A glutamate on one strand of the target, an N-acetyltransferase domain-containing protein, lies within reach of two loops of the nanobody studied here. Its neighbors include a histidine and several hydrophobic side chains, so the site offers both hydrogen bonds and nonpolar surface.

Target sequence, possibly one domain of a larger protein: MTEYKDSLAESFKAGVTTVRNDKFHRYELHVDGELAVISQFLDKPGHIDFIHTETKPQFNGQGLAKVLAHFALDDVVASGKRIIPHCPYIAAYLKKHEGYEQDVDWPAEMPVGEPDNE

Starting nanobody: QVQLVESGGGLVQAGGSLRLSCAASGRTFLISNMGWFRQAQGKEREFVATISTVFGTTYYTNSVKGRFTISRDDATNTVYLQMNSLKPEDTAIYYCAARLFSSTEGGTEPGGYAYWGQGTQVTVSS

A model of the two together, with the target as the first chain:
């Protein structure tokens, strides 16, 4: 609890803001107003399906994608939806961080086709 | 689903230039990367270049660095491959491809791409 709160406060002190952008179907992390990290998703019945995470190259290596993943996963759980981690970054994050085990539906295989919205 | 349509191929003399285009349509907001692959007669399909859809991060195979430039127009969901200083060994069918699930790196393997165009022939004469 204490370390969790300290990590979030530290992220915001660095001029970091996190937001869900439903227009572009993604979670966003901004540094001093500049978009630095995104995690794209599909909003499915009962699920948020994470499909792509990308960091702007100038922000690589600063742990920002980890900050965004934490924010995004907490937001999904708070909304009452389950997580599908098709995105390799989100999948790796979930394997390294406890607390989401009961909220995750792991895909059986990495799909190469269109994400299901049909 | 996503459809990809290539254009811009043709016959050009060595040292010349061509610009390939790939227009993506359909549910294009799901695409994480777009790229170009090529296949010469009798050879396996090989990676040429890729570009990420949000930040435009590019990666090229070594044999084309400095000669080819990949770019993307977000407004039209079109990816371009500007090919300069063309050599006979660049002769191939060029395929546009789109990837749905990716990290910020990688994407050089054809098996990770879900959608493919029909291909456009590029022939470089000596």
């Amino acid at each position: 609890m204490t370390e969790y709160k300290d990590s979030l406060a530290e992220s915001f002190k660095a001029g970091v803001t996190t937001v869900r952008n439903d227009k572009f179907h993604r979670y966003e992390l901004h540094v001093d107003g500049e978009l630095a990290v995104i995690s794209q998703f599909l909003d499915k019945p009962g699920h948020i399906d994470f499909i792509h995470t990308e960091t702007k190259p100038q922000f690589n290596g600063q742990g920002l994608a980890k900050v965004l993943a934490h924010f995004a996963l907490d937001d999904v759980v708070a909304s009452g939806k389950r997580i599908i981690p098709h995105c390799p970054y989100i999948a790796a994050y979930l394997k390294k961080h406890e607390g989401y085990e009961q909220d995750v539906d792991w895909p059986a295989e990495m799909p190469v086709g269109e994400p299901d919205n049909e | 689903q996503v459809q990809l349509v290539e254009s811009g191929g043709g016959l050009v003399q060595a040292g010349g230039s061509l610009r390939l285009s790939c227009a993506a349509s359909g549910r294009t907001f799901l695409i994480s990367n777009m790229g170009w692959f090529r296949q010469a007669q009798g050879k396996e399909r090989e990676f040429v270049a890729t570009i990420s859809t949000v930040f435009g991060t590019t990666y090229y195979t070594n044999s084309v660095k400095g000669r080819f430039t990949i770019s993307r127009d977000d407004a039209t969901n079109t990816v371009y491959l500007q090919m300069n200083s063309l050599k006979p060994e660049d002769t191939a069918i060029y395929y546009c491809a789109a990837r749905l699930f990716s990290s910020t790196e990688g994407g050089t393997e054809p098996g990770g791409y879900a959608y493919w165009g029909q291909g456009t022939q590029v022939t470089v004469s000596s």

All structures here, and all verdicts on whether a change strengthens, weakens or maintains binding, come from computation rather than measurement. Numbering is sequential along each chain and follows no antibody scheme.

The glutamate is target E54. At the start, the nanobody's CDR2 hydrogen-bonds to it, CDR1 lies against target Q40, L42 and H52, and CDR3 reaches target I51, H52, E54, H86 and the tail around P115. Each candidate is built on the best design so far and compared with it.

## Candidate 1: L30F

With L30F in CDR1, predicted affinity falls sharply. The leucine rests against target L42, whereas the phenylalanine variant yields no reliable binding pose. The ring may be too bulky for this hydrophobic contact, and L30 stays.

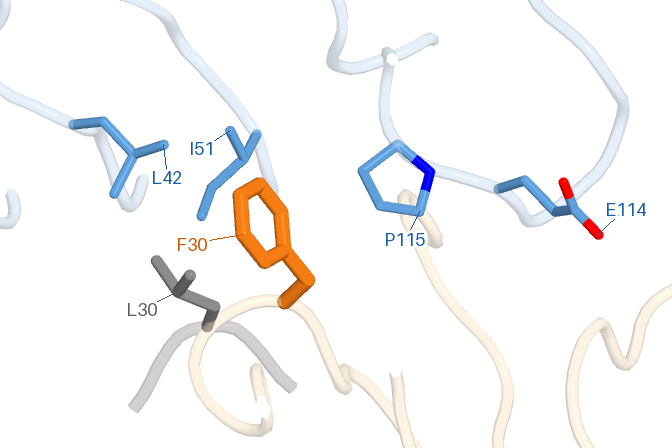
L30F near target L42, I51, E114 and P115, with the old side chain gray, the new one orange and target residues blue. Throughout, dashed lines are the polar contacts of just the one model drawn; the text follows the consensus of the predictions, so the two can differ.

## Candidate 2: F55W and F101L

Pairing F55W in CDR2 with F101L in CDR3 is predicted to diminish binding greatly. Binder F55 covers target L35 to I38 and E54 to K56, while binder F101 touches target I51, H86 and P115. With one ring enlarged and the other removed, the complex cannot be modelled with confidence. Either change could be responsible, and neither is kept.

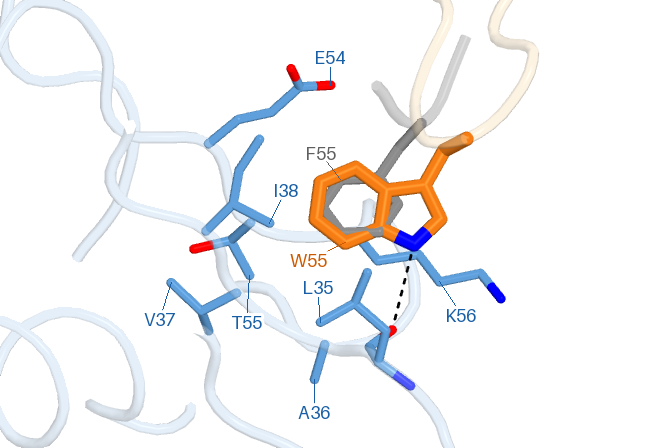
F55W beside target L35 to I38 and E54 to K56.

## Candidate 3: S102T and Y115W

Predicted affinity holds about steady with S102T and Y115W, both in CDR3. The threonine retains the serine's hydrogen bond to target H52, adds bonds to the backbone of target I51 and T53, and presses against H52 and P88. Binder residue 115 only grazes target E114 in either form. Binder F55 loses target I38, which may offset the gains. The starting design remains in place.

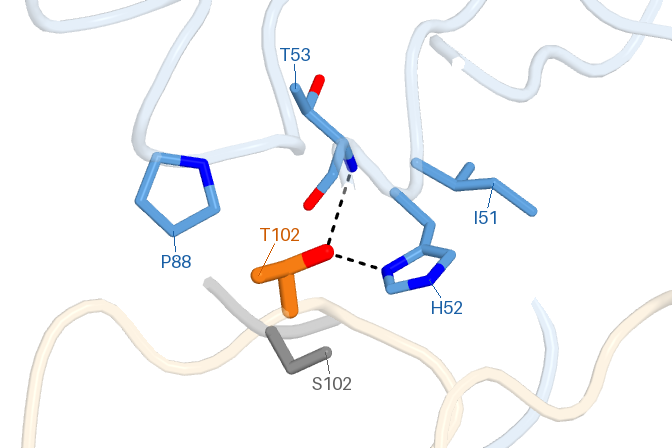
S102T among target I51, H52, T53 and P88.

## Candidate 4: S32N and F101Y

Together, S32N in CDR1 and F101Y are predicted to boost binding. The asparagine lies against target H52, as the serine does. The tyrosine keeps target I51 and H86 and trades P115 for P111, while binder T104 gains hydrogen bonds to the backbone of target T53 and T55. CDR3 may be better seated, though this candidate cannot divide the credit. Both changes carry forward.

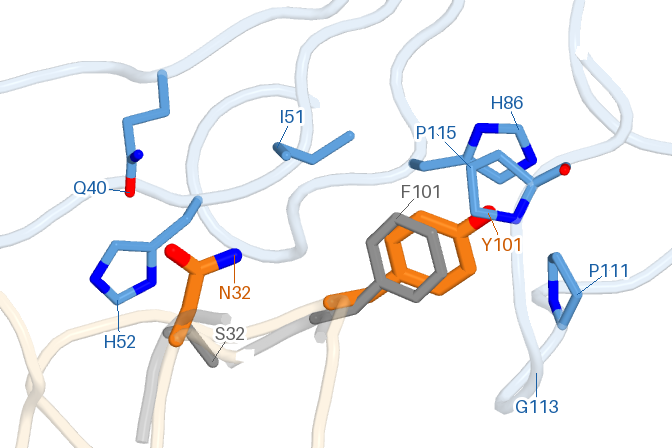
S32N and F101Y with target Q40, I51, H52, H86 and P111.

## Candidate 5: V54N and T57L

The CDR2 changes V54N and T57L bring a steep fall in predicted affinity. Binder V54 sits against target I38, with its backbone bonded to target E54, and binder T57 touches target P57. No dependable pose emerges for the variant. A polar amide may suit the isoleucine poorly, or leucine may crowd the proline. Both changes are dropped.

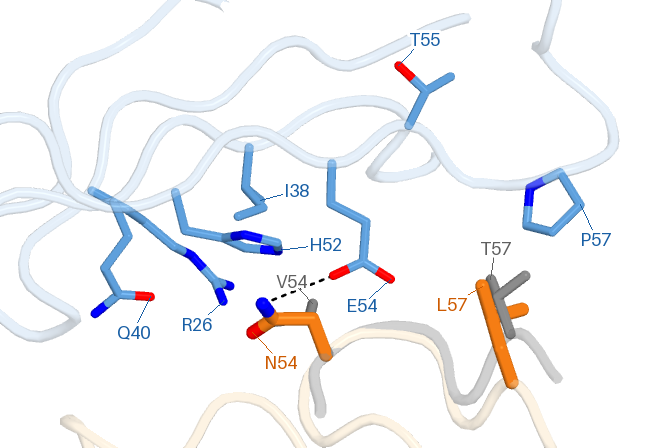
V54N and T57L near target I38, E54 and P57.

## Candidate 6: S52R and Y115L

S52R in CDR2, combined with Y115L, is predicted to diminish binding severely. Binder S52 donates a hydrogen bond to target E54. Arginine still touches E54 but forms its salt bridge with target D116, and the leucine gives up the tyrosine's contact with target E114. The nanobody shifts, gaining bonds to the tail while binder S102 loses its backbone bond to target I51. New salt bridges apparently do not compensate, and the pair is discarded.

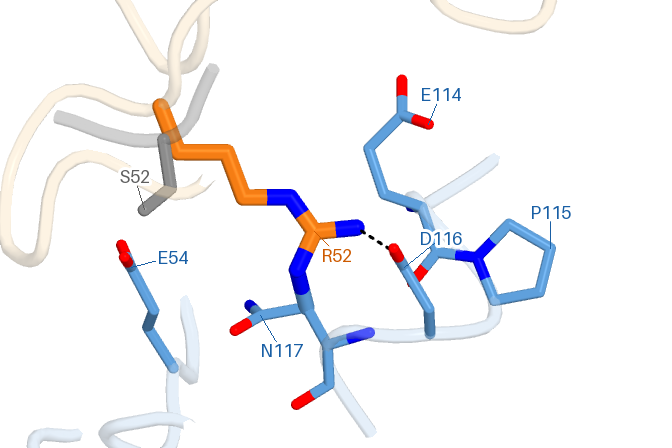
S52R with target E54, E114, D116 and N117.

## Candidate 7: T104S

Predicted affinity rises with T104S in CDR3. Serine preserves both hydrogen bonds to the backbone of target T53 and T55, and it now meets target E54, as does binder V54. Removing a methyl group probably lets the loop settle closer to the strand. This becomes the best design so far.

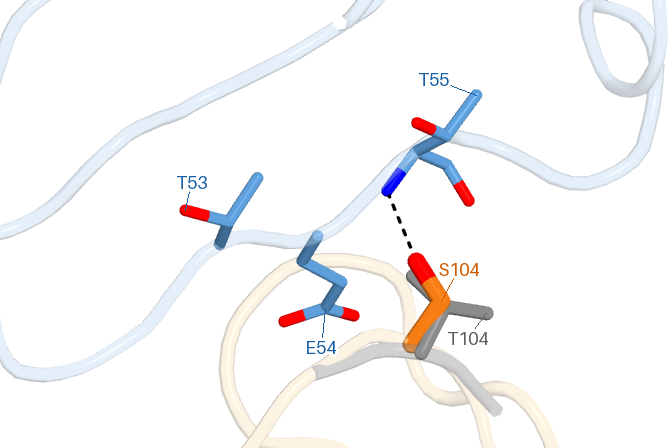
T104S alongside target T53, E54 and T55.

## Candidate 8: S102Y

S102Y makes predicted affinity fall a long way. The serine bonds to target H52 and pairs its backbone with those of target I51 and T53, whereas tyrosine merely brushes I51, H52 and P88. Binder S52 and V54 also lose contacts with target E54. A large ring likely holds the loop away from the strand, so serine stays.

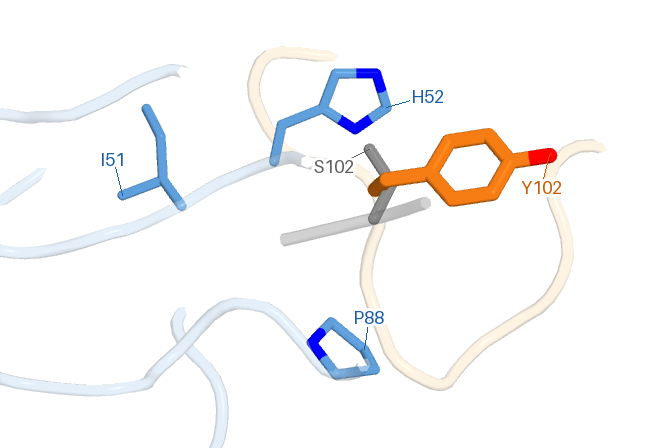
S102Y near target I51, H52 and P88.

## Candidate 9: Y101F

Reverting with Y101F is predicted to diminish binding. The ring keeps target I51 but leaves H86 and P111 for Q40 and H52. As the pose moves, binder N32 loses target H52 and binder S52 loses target E54. Only a hydroxyl differs, which suggests that it helps position the ring. Tyrosine is retained.

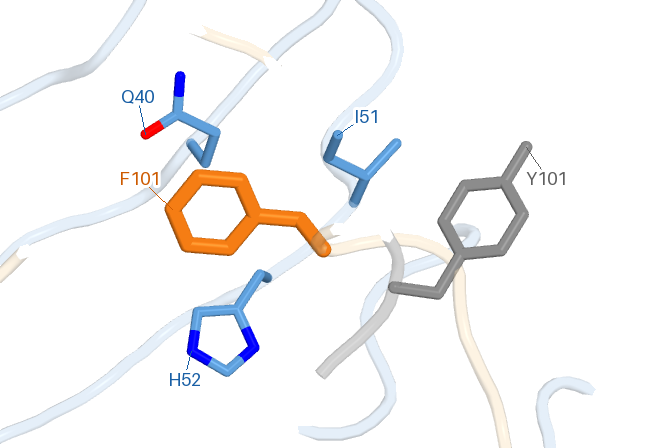
Y101F with target Q40, I51 and H52, the old binder superimposed on the new pose.

## Candidate 10: F55R

With F55R, predicted affinity falls heavily. The phenylalanine spreads over target L35, A36, E54, T55 and K56, and no convincing pose is found without it. Arginine could in principle pair with E54, but it probably replaces a flat nonpolar ring poorly and brings positive charge near K56. F55 stays.

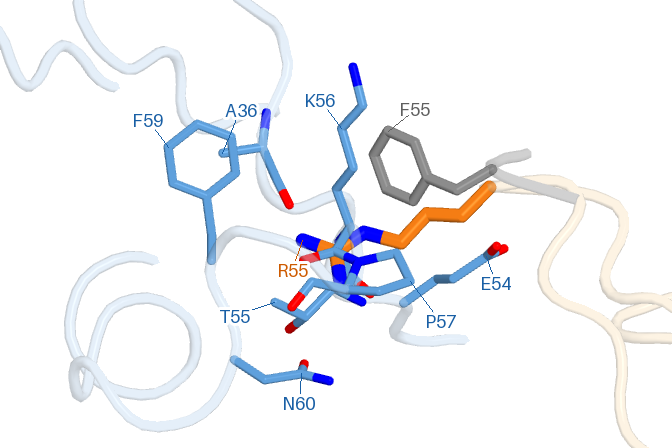
F55R near target A36 and E54 to P57, the variant superimposed on the earlier design's pose.

## Candidate 11: S52I

S52I leaves predicted affinity essentially unchanged. Isoleucine touches target E54 but cannot make the serine's hydrogen bond, and binder V54 and T57 lose contacts too. In exchange, binder F29 reaches target H25, F55 regains target I38, and Y101 bonds to target D49. The serine's bond thus seems replaceable, but the change offers no advantage and is not adopted.

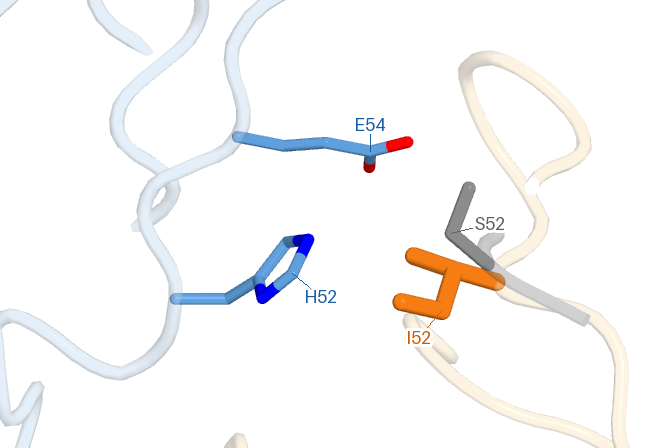
S52I beside target H52 and E54.

## Candidate 12: S52P

Predicted affinity falls with S52P. Like isoleucine, proline contacts target E54 without a hydrogen bond, so that loss alone is an unlikely explanation. Binder F55 gains target I38, while binder V54 no longer rests on target E54. Proline's rigid backbone may strain CDR2, and the change is set aside.

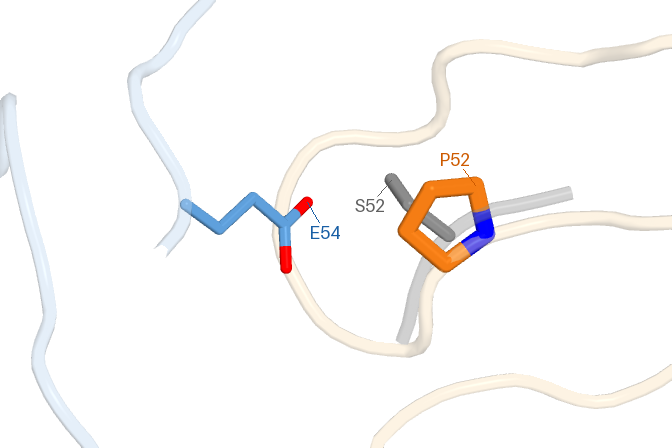
S52P next to target E54.

## Candidate 13: Y101Q and S104N

Y101Q with S104N is predicted to diminish binding markedly. Glutamine only skims target I51 and H86, where the tyrosine ring fits closely. Asparagine makes no lasting contact, forfeiting the serine's bonds to target T53 and T55, and the pose shifts. Two CDR3 anchors weaken at once, so the blame cannot be divided. Neither change survives.

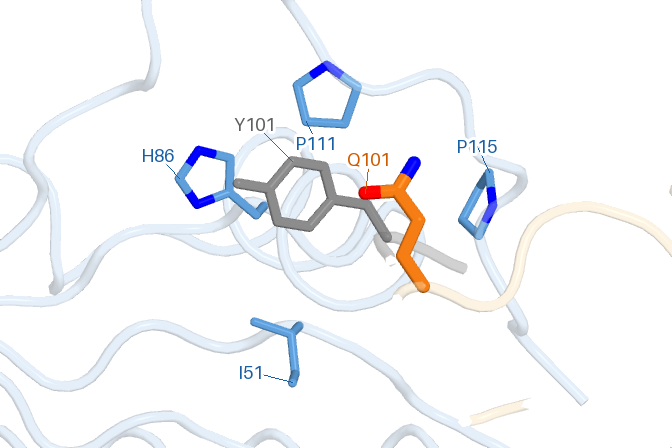
Y101Q with target I51, H86, P111 and P115.

## Candidate 14: S102T

Made alone on the present design, S102T causes a large fall in predicted affinity. Threonine keeps the bonds to target I51 and H52, but the backbone bond to target T53 disappears, and binder V54 loses some contact with target E54. These modest differences do not fully explain the drop. The same change is neutral alongside Y115W in candidate 3, so its effect appears to depend on the surrounding sequence. S102 remains.

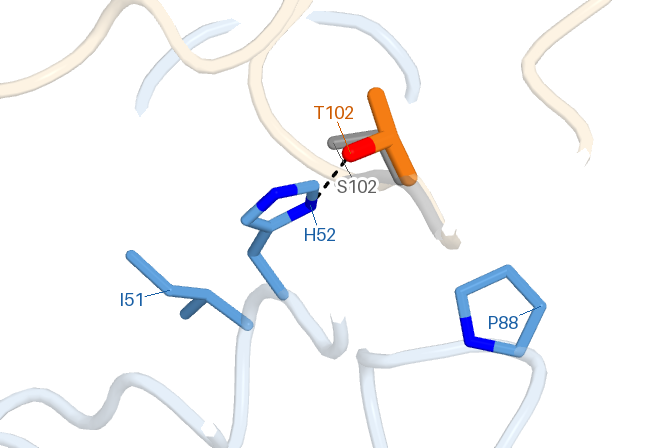
S102T among target I51, H52 and P88.

## Candidate 15: S102P and Y115V

Predicted affinity falls steeply with S102P and Y115V. Proline has neither a hydroxyl nor a backbone NH, and the serine's hydrogen bonds give way to a simple contact with target I51. Valine loses the tyrosine's faint contact with target E114 and P115, and the nanobody shifts. The proline is the likelier cause, though it is not tested alone. Both changes are rejected.

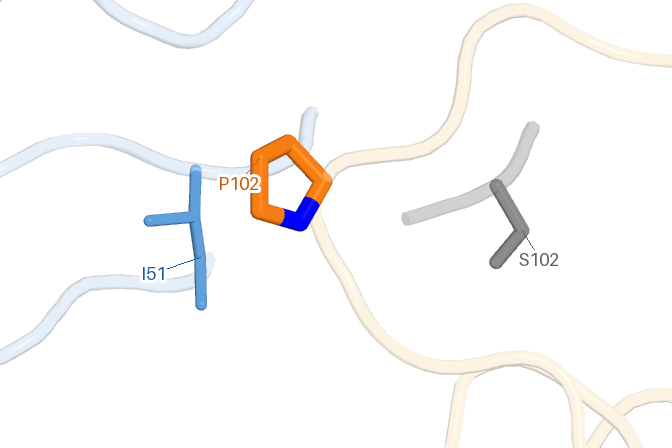
S102P beside target I51, the old binder superimposed on the new pose.

## Candidate 16: S52E

S52E is predicted to diminish binding drastically. It replaces a hydrogen-bond donor with a negative charge close to target E54. The pose moves, binder V54 loses that glutamate, and binder N32 loses target H52. Repulsion is the natural inference, since uncharged isoleucine is tolerated here. Serine is kept.

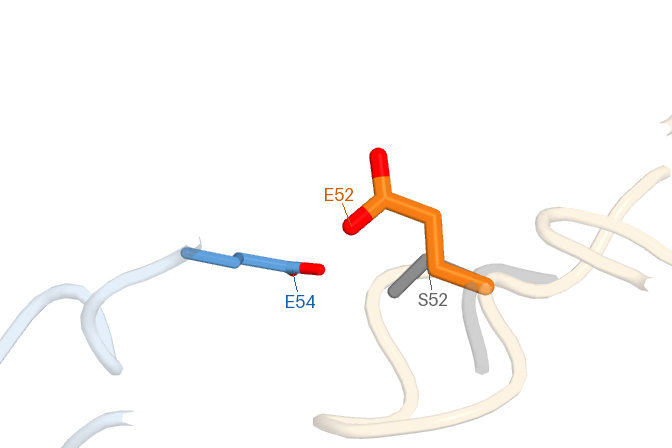
S52E facing target E54, the old binder superimposed on the new pose.

## Candidate 17: N32S

Under the reversion N32S, predicted affinity falls. Both side chains touch target H52, but with serine the nanobody shifts and binder S102 loses its backbone bond to target I51. The longer asparagine may steady the pose. It stays, and both changes from candidate 4 now have individual support.

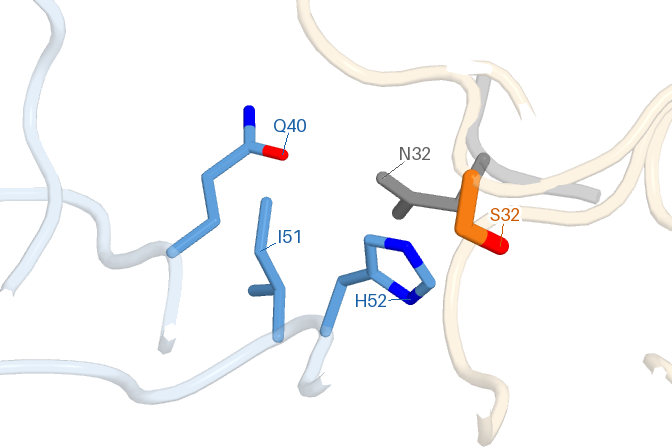
N32S near target Q40, I51 and H52.

## Candidate 18: N33R

N33R in CDR1 is predicted to boost binding greatly. The asparagine grazes target H52, and the arginine has no persistent target contact at all. However, binder N32 and the backbone of L30 gain hydrogen bonds to target Q40, and F29 meets target H25, while CDR2 loses some contacts with target E54. The benefit seems indirect, perhaps through a reshaped CDR1, and the change is kept.

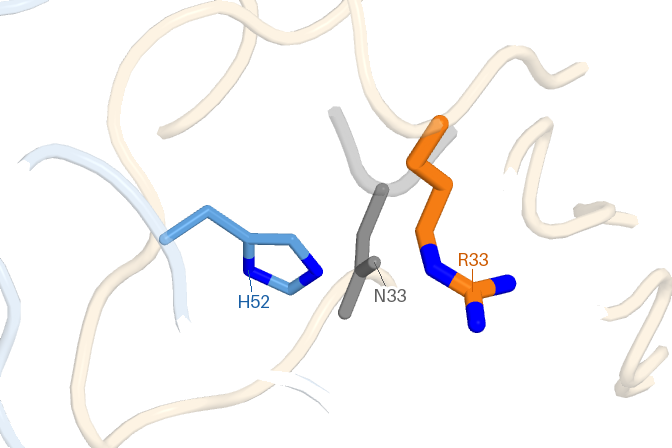
N33R near target H52.

## What this target wants

The best design overall is candidate 18, which carries S32N, N33R, F101Y and T104S. Its modelled interface is confident, and its predicted affinity is far above the starting nanobody's.

Final nanobody: QVQLVESGGGLVQAGGSLRLSCAASGRTFLINRMGWFRQAQGKEREFVATISTVFGTTYYTNSVKGRFTISRDDATNTVYLQMNSLKPEDTAIYYCAARLYSSSEGGTEPGGYAYWGQGTQVTVSS

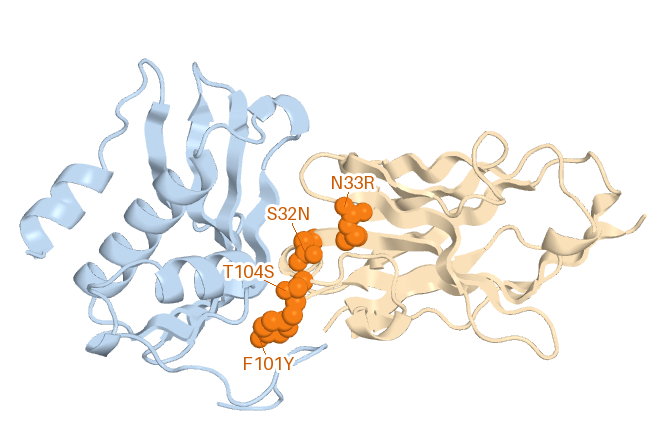
The final complex, with the target pale blue, the binder pale orange and the side chains that differ from the start as orange spheres.

In CDR1, the predictions favor leucine at binder position 30 against target L42, asparagine at 32 between target Q40 and H52, and arginine at 33 in an apparently supporting role. In CDR2, they favor keeping V54 against target I38 and F55 across the patch from target L35 to K56. Binder position 52, facing target E54, accepts serine or isoleucine.

In CDR3, they favor tyrosine at 101, which in the final model lies on target I51, H86 and P111 and bonds to D49. Serine is preferred at 102, bonding to target I51 and H52. Serine also beats threonine at 104, although its direct contacts do not persist in the final model.

The predictions argue against a ring at binder position 30, arginine at 55, proline or negative charge at 52, and extra bulk at 102. Overall, they favor aromatic rings at 55 and 101, with small polar side chains where the nanobody runs close to the target's strand.